User: The target is the fibronectin type-III domain of Drosophila melanogaster Interference hedgehog.

Target sequence: VPELLEIEEYSETAVVLHWSLASDADEHLITGYYAYYRPSSSAGEYFKATIEGAHARSFKIAPLETATMYEFKLQSFSAASASEFSALKQGRTQRP

Starting antibody Fv: VH: EVQLVESGGGLVQPGGSLRLSCAASGFTFSKNAMNWVRQAPGKGLEWVSWISKKGKFSYYADSVKGRFTISRDNAKNSLSLQMNSLRDEDTAVYYCARTNPALDYFAMDVWGQGTTVTVSS VL: DIQMTQSPSSVSASVGDRVTITCRASQGINNDLAWYQQKPGKAPKFLIYAADRLHSGVPSRFSGSGSGTDFTLTISSLQPEDFATYYCLQDYWPPQTFGGGTKVEIK

Structure prediction before any mutation:
């Protein structure tokens, strides 16, 4: 399970996710990561971003609505399965 | 005008250390992520390191991980690269480069002129 | 790491020629690809971002295309100032990776 460290406020329309893996994580089995996100005020379905590559530790999510708080969760996946989700973490886009 | 100026290059023996600096002007330094990129003589470009705009996160090429440390001082508009345990293969021109967040990508839009590091045995 | 394979490694061309340079990523990188121009003794110059968007001040004879793994830089009519080495860069994530470069030379 990746640990979502921060949702960096990157620009008016983007954030950058930063995460880590436990030192004992079996990175060889990881194909990539799924990031799920939605506006924090929404009860709707999550948007999904697929992040290829086991070595990824950060990823830019764009385009997003300006000046908007989003919530994010992250999981790793392999050919056969996906991990449990990280804890939800919030982050926002910049105001103009 | 937007400008980046590197300094601190020089001749150093293998196993030695060197600290590079990059002075930024003409833009709000603290709103931009920063990079170091190097180029060995006669070779292509190699990305070295990236640091987030507040300095909280940094990433390194595998070739330098554990030996190099990127840092920034936003009050002084400066970027630094501490290079330890230098090897012959670290000989290169080192550029600092700005990531432009307005483009919503990690692309580097402004580069310095470079400072030369020579590691000689 | 994401490997970027650039081809050709060099091309000889005349002023007015159409020049095409390709770059292939070892995995999907969406459109997160930039192109740079570098002349000897100079820092690289930013040309294209997001695979196909020209940076401010870049002449319209430069164009980029592609997505996923295969990308192309085209110079529609080569000018004397375009003789240089060109690099692609994946900017999908840090650590970023440059291609090996393509040297465009006078025929």
């Amino acid at each position: 399970v990746p640990e979502l460290l921060e949702i960096e406020e990157y620009s008016e329309t983007a954030v950058v996710l930063h995460w880590s893996l436990a030192s004992d994580a079996d990175e060889h089995l990881i194909t990539g990561y799924y990031a799920y996100y939605r506006p924090s005020s929404s009860a709707g379905e999550y948007f999904k971003a697929t992040i290829e590559g086991a070595h990824a530790r950060s990823f830019k999510i764009a385009p997003l609505e300006t000046a908007t708080m989003y919530e994010f969760k992250l999981q790793s996946f392999s050919a056969a399965s996906a991990s449990e989700f990280s804890a939800l973490k919030q982050g926002r886009t910049q105001r103009p | 005008e937007v400008q980046l100026v590197e300094s601190g290059g020089g001749l150093v023996q293998p196993g030695g250390s060197l600290r590079l600096s990059c002075a930024a002007s003409g833009f709000t330094f603290s709103k931009n992520a920063m990079n170091w990129v190097r180029q060995a003589p006669g070779k292509g470009l190699e990305w070295v390191s990236w640091i987030s705009k507040k300095g909280k996160f940094s990433y390194y090429a595998d070739s330098v991980k554990g030996r190099f440390t990127i840092s920034r001082d936003n009050a002084k508009n400066s970027l630094s690269l501490q290079m330890n345990s230098l090897r012959d293969e670290d000989t290169a021109v080192y550029y600092c480069a700005r990531t432009n967040p307005a483009l919503d990508y990690f692309a580097m839009d402004v580069w310095g002129q470079g400072t030369t590091v020579t590691v000689s045995s | 790491d994401i490997q970027m394979t650039q081809s050709p490694s060099s091309v000889s061309a005349s002023v007015g020629d159409r020049v095409t340079i390709t770059c292939r990523a070892s995995q999907g990188i969406n459109n997160d690809l930039a192109w740079y121009q570098q002349k000897p003794g100079k820092a690289p110059k930013f040309l294209i971002y997001a695979a196909d968007r020209l940076h401010s001040g870049v002449p319209s004879r430069f164009s980029g295309s592609g997505s996923g793994t295969d990308f192309t830089l085209t110079i529609s009519s080569l000018q004397p100032e375009d003789f240089a080495t060109y690099y692609c860069l994946q900017d999908y994530w840090p650590p970023q990776t440059f291609g090996g470069g393509t040297k465009v030379e006078i025929k």

Expert: Every structure and binding effect discussed here is computed rather than measured.

User: Numbering runs sequentially along each chain, with H: and L: marking the antibody's heavy and light chains and target residues unprefixed. What does H:Y59Q do?

Expert: The modelled interaction gets much weaker. In CDR-H2, H:Tyr59 rests against His18, Arg57 and Ser58, and hydrogen-bonds to His18 and the Arg57 backbone. Glutamine can form hydrogen bonds too, but probably cannot bridge these residues as the broad ring does. The variant has no reliable pose, so its contacts are unknown. The starting design remains the template, meaning the best so far, on which each replacement is made.

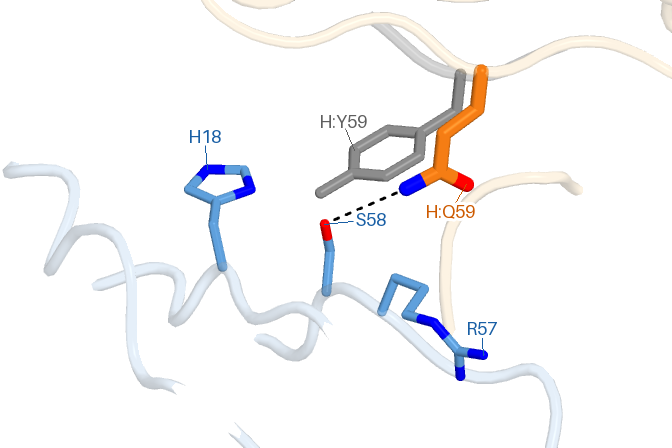
H:Y59Q beside target His18, Arg57 and Ser58, with the old side chain gray, the new one orange and target residues blue. Throughout, dashed lines are the polar contacts of just the one model drawn; a bond that most other predictions lack is treated as absent in the text.

User: What about L:P95E, in CDR-L3?

Expert: This strengthens the modelled interaction, and L:Glu95 joins the template. L:Pro95 has no consistent contact, and the glutamate only grazes Ser58. Elsewhere, L:Asp32 gains a salt bridge with Lys60 and L:Pro94 settles against Ser58, while L:Trp93 leaves Gly53. The benefit may be indirect: removing one of two consecutive prolines could let the loop sit differently.

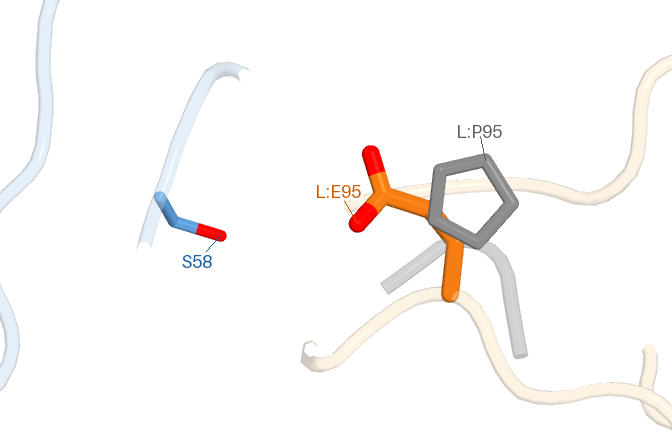
L:P95E with target Ser58.

User: And L:Y92L, in the same loop?

Expert: The modelled interaction weakens, so the template keeps tyrosine. Both side chains lie against Phe59, but only L:Tyr92 hydrogen-bonds to the Glu52 backbone. Leucine offers a nonpolar surface without the ring or hydroxyl, which may account for the loss.

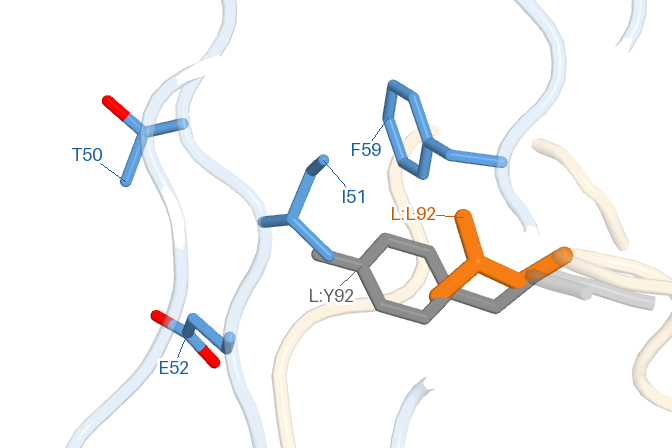
L:Y92L with target Thr50, Ile51, Glu52 and Phe59.

User: How does H:S52N fare?

Expert: It gives a stronger modelled interaction and is carried forward. H:Ser52, in CDR-H2, scarcely reaches Glu8, whereas H:Asn52 sits against it and forms a hydrogen bond. The slightly longer side chain seems to bring an amide donor within reach of this acidic strand residue.

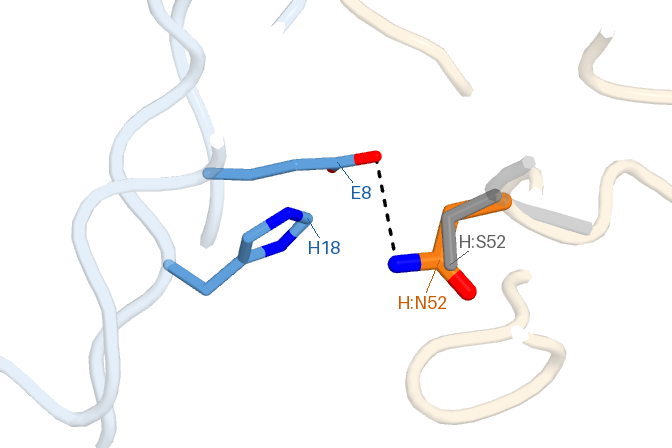
H:S52N with target Glu8 and His18.

User: What happens with H:F57Q?

Expert: The modelled interaction becomes far weaker. H:Phe57, also in CDR-H2, covers Leu5, Glu6 and His18 on the target's strands. Glutamine keeps the His18 contact and hydrogen-bonds to Glu6, but loses the packing against Leu5 and Glu6. Farther away, H:Asp104 leaves Ala62, L:Gln27 stops packing against Glu52, and L:Tyr92 loses its bond to the Glu52 backbone. The new polar contact apparently cannot make up for the ring.

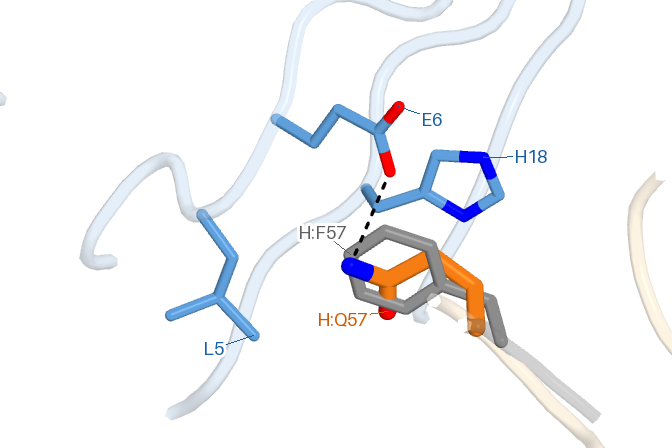
H:F57Q with target Leu5, Glu6 and His18.

User: What does H:N32H do in CDR-H1?

Expert: The modelled interaction is essentially unchanged, and the template keeps asparagine. Neither residue makes a lasting contact with the target, which fits the neutral result.

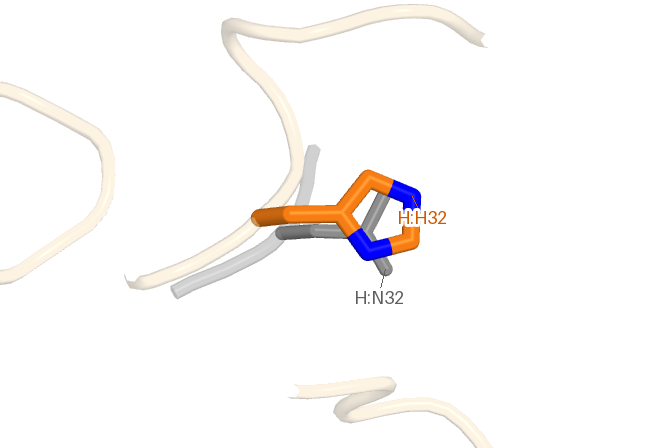
H:N32H, with no target residue near enough to draw.

User: And H:P101L, in CDR-H3?

Expert: This design is about level with the template in modelled strength, so proline stays. Both residues lean on Tyr10, suggesting that either nonpolar side chain can serve. H:Asp104 loses its contact with Ala62 at no evident cost.

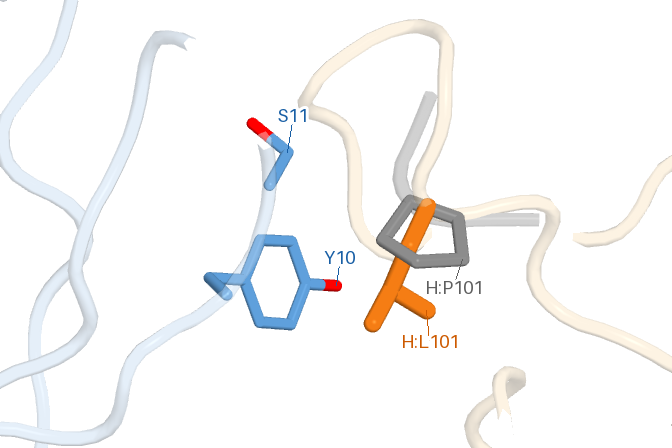
H:P101L with target Tyr10 and Ser11.

User: What about H:F57T?

Expert: A much weaker modelled interaction results. Like glutamine, threonine hydrogen-bonds to Glu6 and touches His18 while giving up the ring's packing against Leu5 and Glu6. The salt bridge from H:Lys56 to Glu6 also disappears, although H:Tyr59 regains a bond to the Arg57 backbone that the current template lacks. Threonine is probably too small to cover this patch.

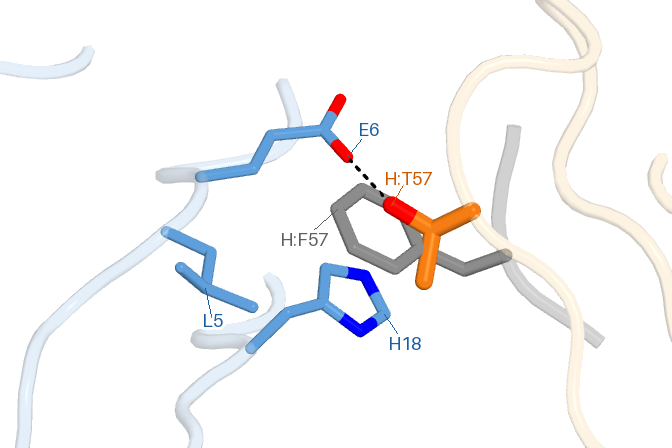
H:F57T with target Leu5, Glu6 and His18.

User: And H:F57L?

Expert: Again the modelled interaction is far weaker, and H:Phe57 stays. Leucine contacts His18 but neither Leu5 nor Glu6. Hydrophobicity alone therefore seems insufficient. Taken with glutamine and threonine, this suggests that the position needs a wide, flat side chain spanning the strands.

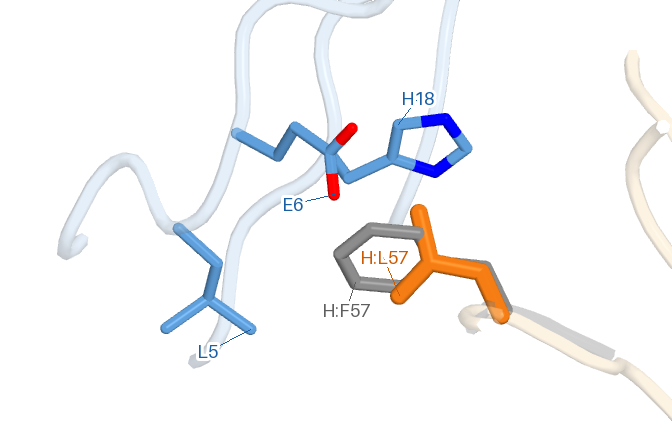
H:F57L with target Leu5, Glu6 and His18.

User: How does H:N52L compare with the template?

Expert: It weakens the modelled interaction sharply. Leucine is close to asparagine in size but cannot donate the hydrogen bond to Glu8, and would put a nonpolar group beside a charge. That explanation is only an inference, since this design has no dependable pose. Among the residues tried here, asparagine is favored over both the shorter serine and leucine.

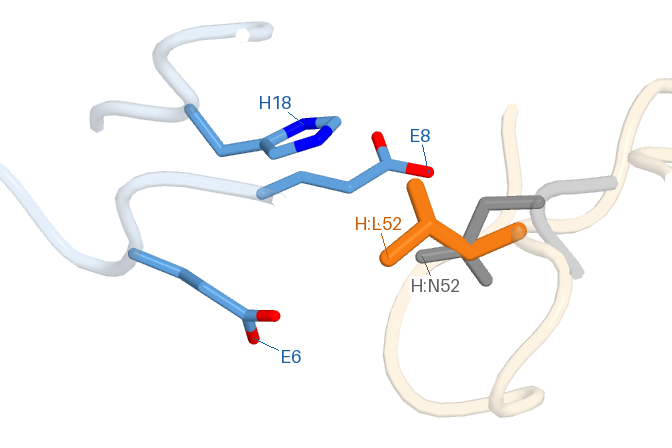
H:N52L with target Glu6, Glu8 and His18.

User: What does H:F106S do?

Expert: The modelled interaction gets much weaker. H:Phe106, in CDR-H3, nestles against Tyr10, Val16 and Lys60, while serine merely brushes Tyr10. Nearby, H:Asp104 loses its hydrogen bond to Ser11, its backbone bond to Lys60 and its contact with Ala14, though L:Trp93 picks up Phe59. The ring probably both covers nonpolar target surface and holds its own loop in position.

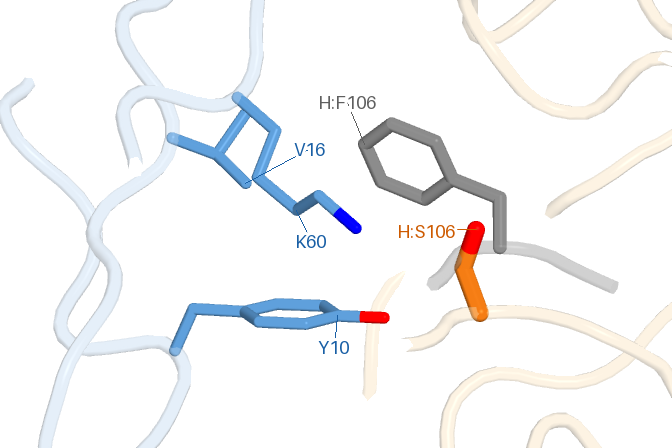
H:F106S with target Tyr10, Val16 and Lys60.

User: And H:D104S?

Expert: Here the modelled interaction is weaker. H:Asp104 hydrogen-bonds to Ser11 and Thr13, touches Ala14 and Ala62, and bonds through its backbone to Lys60. Serine holds none of these steadily. H:Tyr105 gains packing against Tyr10, Ala14 and Lys60, while L:Gln27 and L:Tyr92 lose their links to Glu52, suggesting a shifted pose. Aspartate's carboxylate seems well suited to accepting bonds from the target's neighboring hydroxyls.

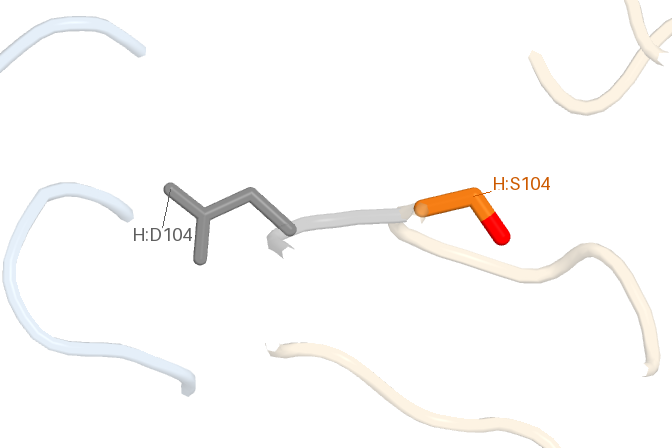
H:D104S, with the old binder laid onto the new pose and no target residue near enough to draw.

User: What about H:T99W?

Expert: The modelled interaction weakens greatly. H:Thr99, near the start of CDR-H3, only skims Tyr10. Tryptophan may be too bulky there and disturb the loop, but without a trustworthy pose the contacts cannot confirm this.

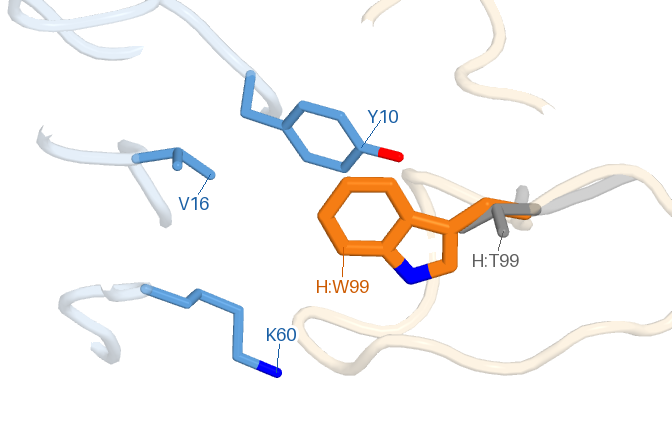
H:T99W with target Tyr10, Val16 and Lys60.

User: How does L:G28H fare, in CDR-L1?

Expert: The modelled interaction holds about steady, and glycine is retained. L:Gly28 hydrogen-bonds through its backbone to Glu52, whereas histidine makes only a glancing contact with it. That bond appears to contribute little.

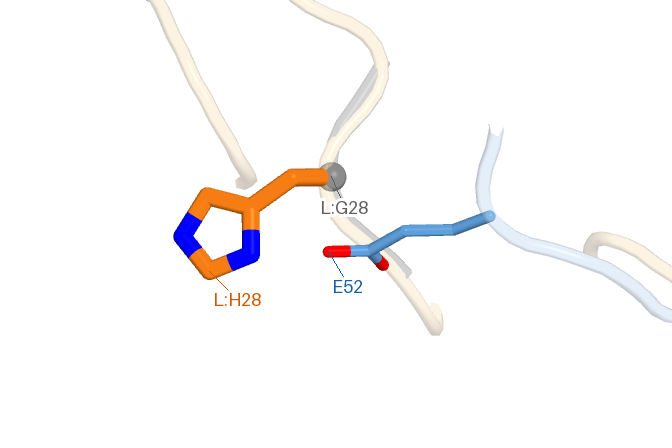
L:G28H with target Glu52.

User: And L:P94I?

Expert: The modelled interaction gets stronger, making this design the template. L:Pro94, in CDR-L3, rests on Ser58, while isoleucine lightly touches Val16, His18 and Ser58. L:Trp93 gains packing against Ile51 and Phe59, and H:Tyr59 recovers its bond to the Arg57 backbone. Meanwhile L:Gln27 lets go of Glu52, and H:Asp104 of Ala62. Because isoleucine's own contacts are faint, the gain may come from a less constrained loop that seats the tryptophan better.

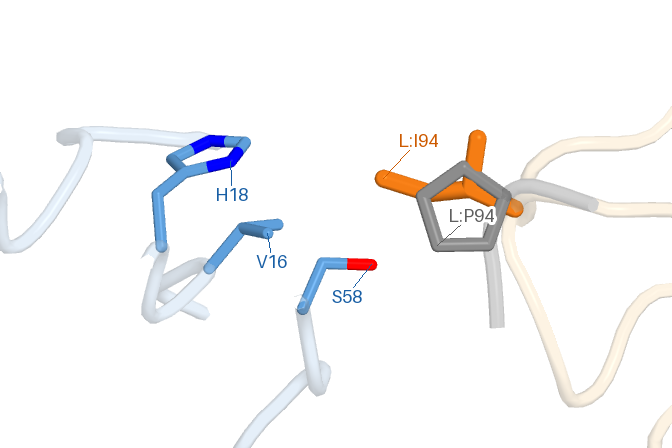
L:P94I with target Val16, His18 and Ser58.

User: Which design ranks highest overall?

Expert: The one carrying H:S52N + L:P94I + L:P95E. Its modelled interaction is far stronger than the starting design's, and its interface is predicted with confidence.

Its sequence: VH: EVQLVESGGGLVQPGGSLRLSCAASGFTFSKNAMNWVRQAPGKGLEWVSWINKKGKFSYYADSVKGRFTISRDNAKNSLSLQMNSLRDEDTAVYYCARTNPALDYFAMDVWGQGTTVTVSS VL: DIQMTQSPSSVSASVGDRVTITCRASQGINNDLAWYQQKPGKAPKFLIYAADRLHSGVPSRFSGSGSGTDFTLTISSLQPEDFATYYCLQDYWIEQTFGGGTKVEIK

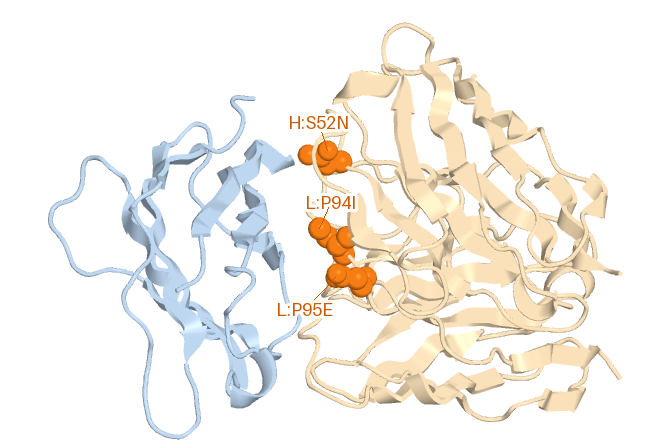
The whole final complex, with the target pale blue, the binder pale orange and the side chains of H:S52N + L:P94I + L:P95E as orange spheres.

User: What does this target want from a binder?

Expert: The predictions favor aromatic rings across its strands: H:Phe57 over Leu5, Glu6 and His18, H:Tyr59 against His18, Arg57 and Ser58, and H:Phe106 on Tyr10, Val16 and Lys60. Around them, they favor polar groups with the reach to meet their partners, namely H:Asn52 at Glu8 and H:Asp104 at Ser11 and Thr13.

In the light chain, they prefer L:Tyr92 against Phe59, and L:Ile94 and L:Glu95 over the prolines. Those replacements accompany added packing by L:Trp93 and a salt bridge from L:Asp32 to Lys60, respectively.

They disfavor trading the key rings for smaller side chains, shortening H:Asp104 to serine, putting leucine beside Glu8, or placing tryptophan at H:99. The replacements tried at H:32, H:101 and L:28 make little predicted difference.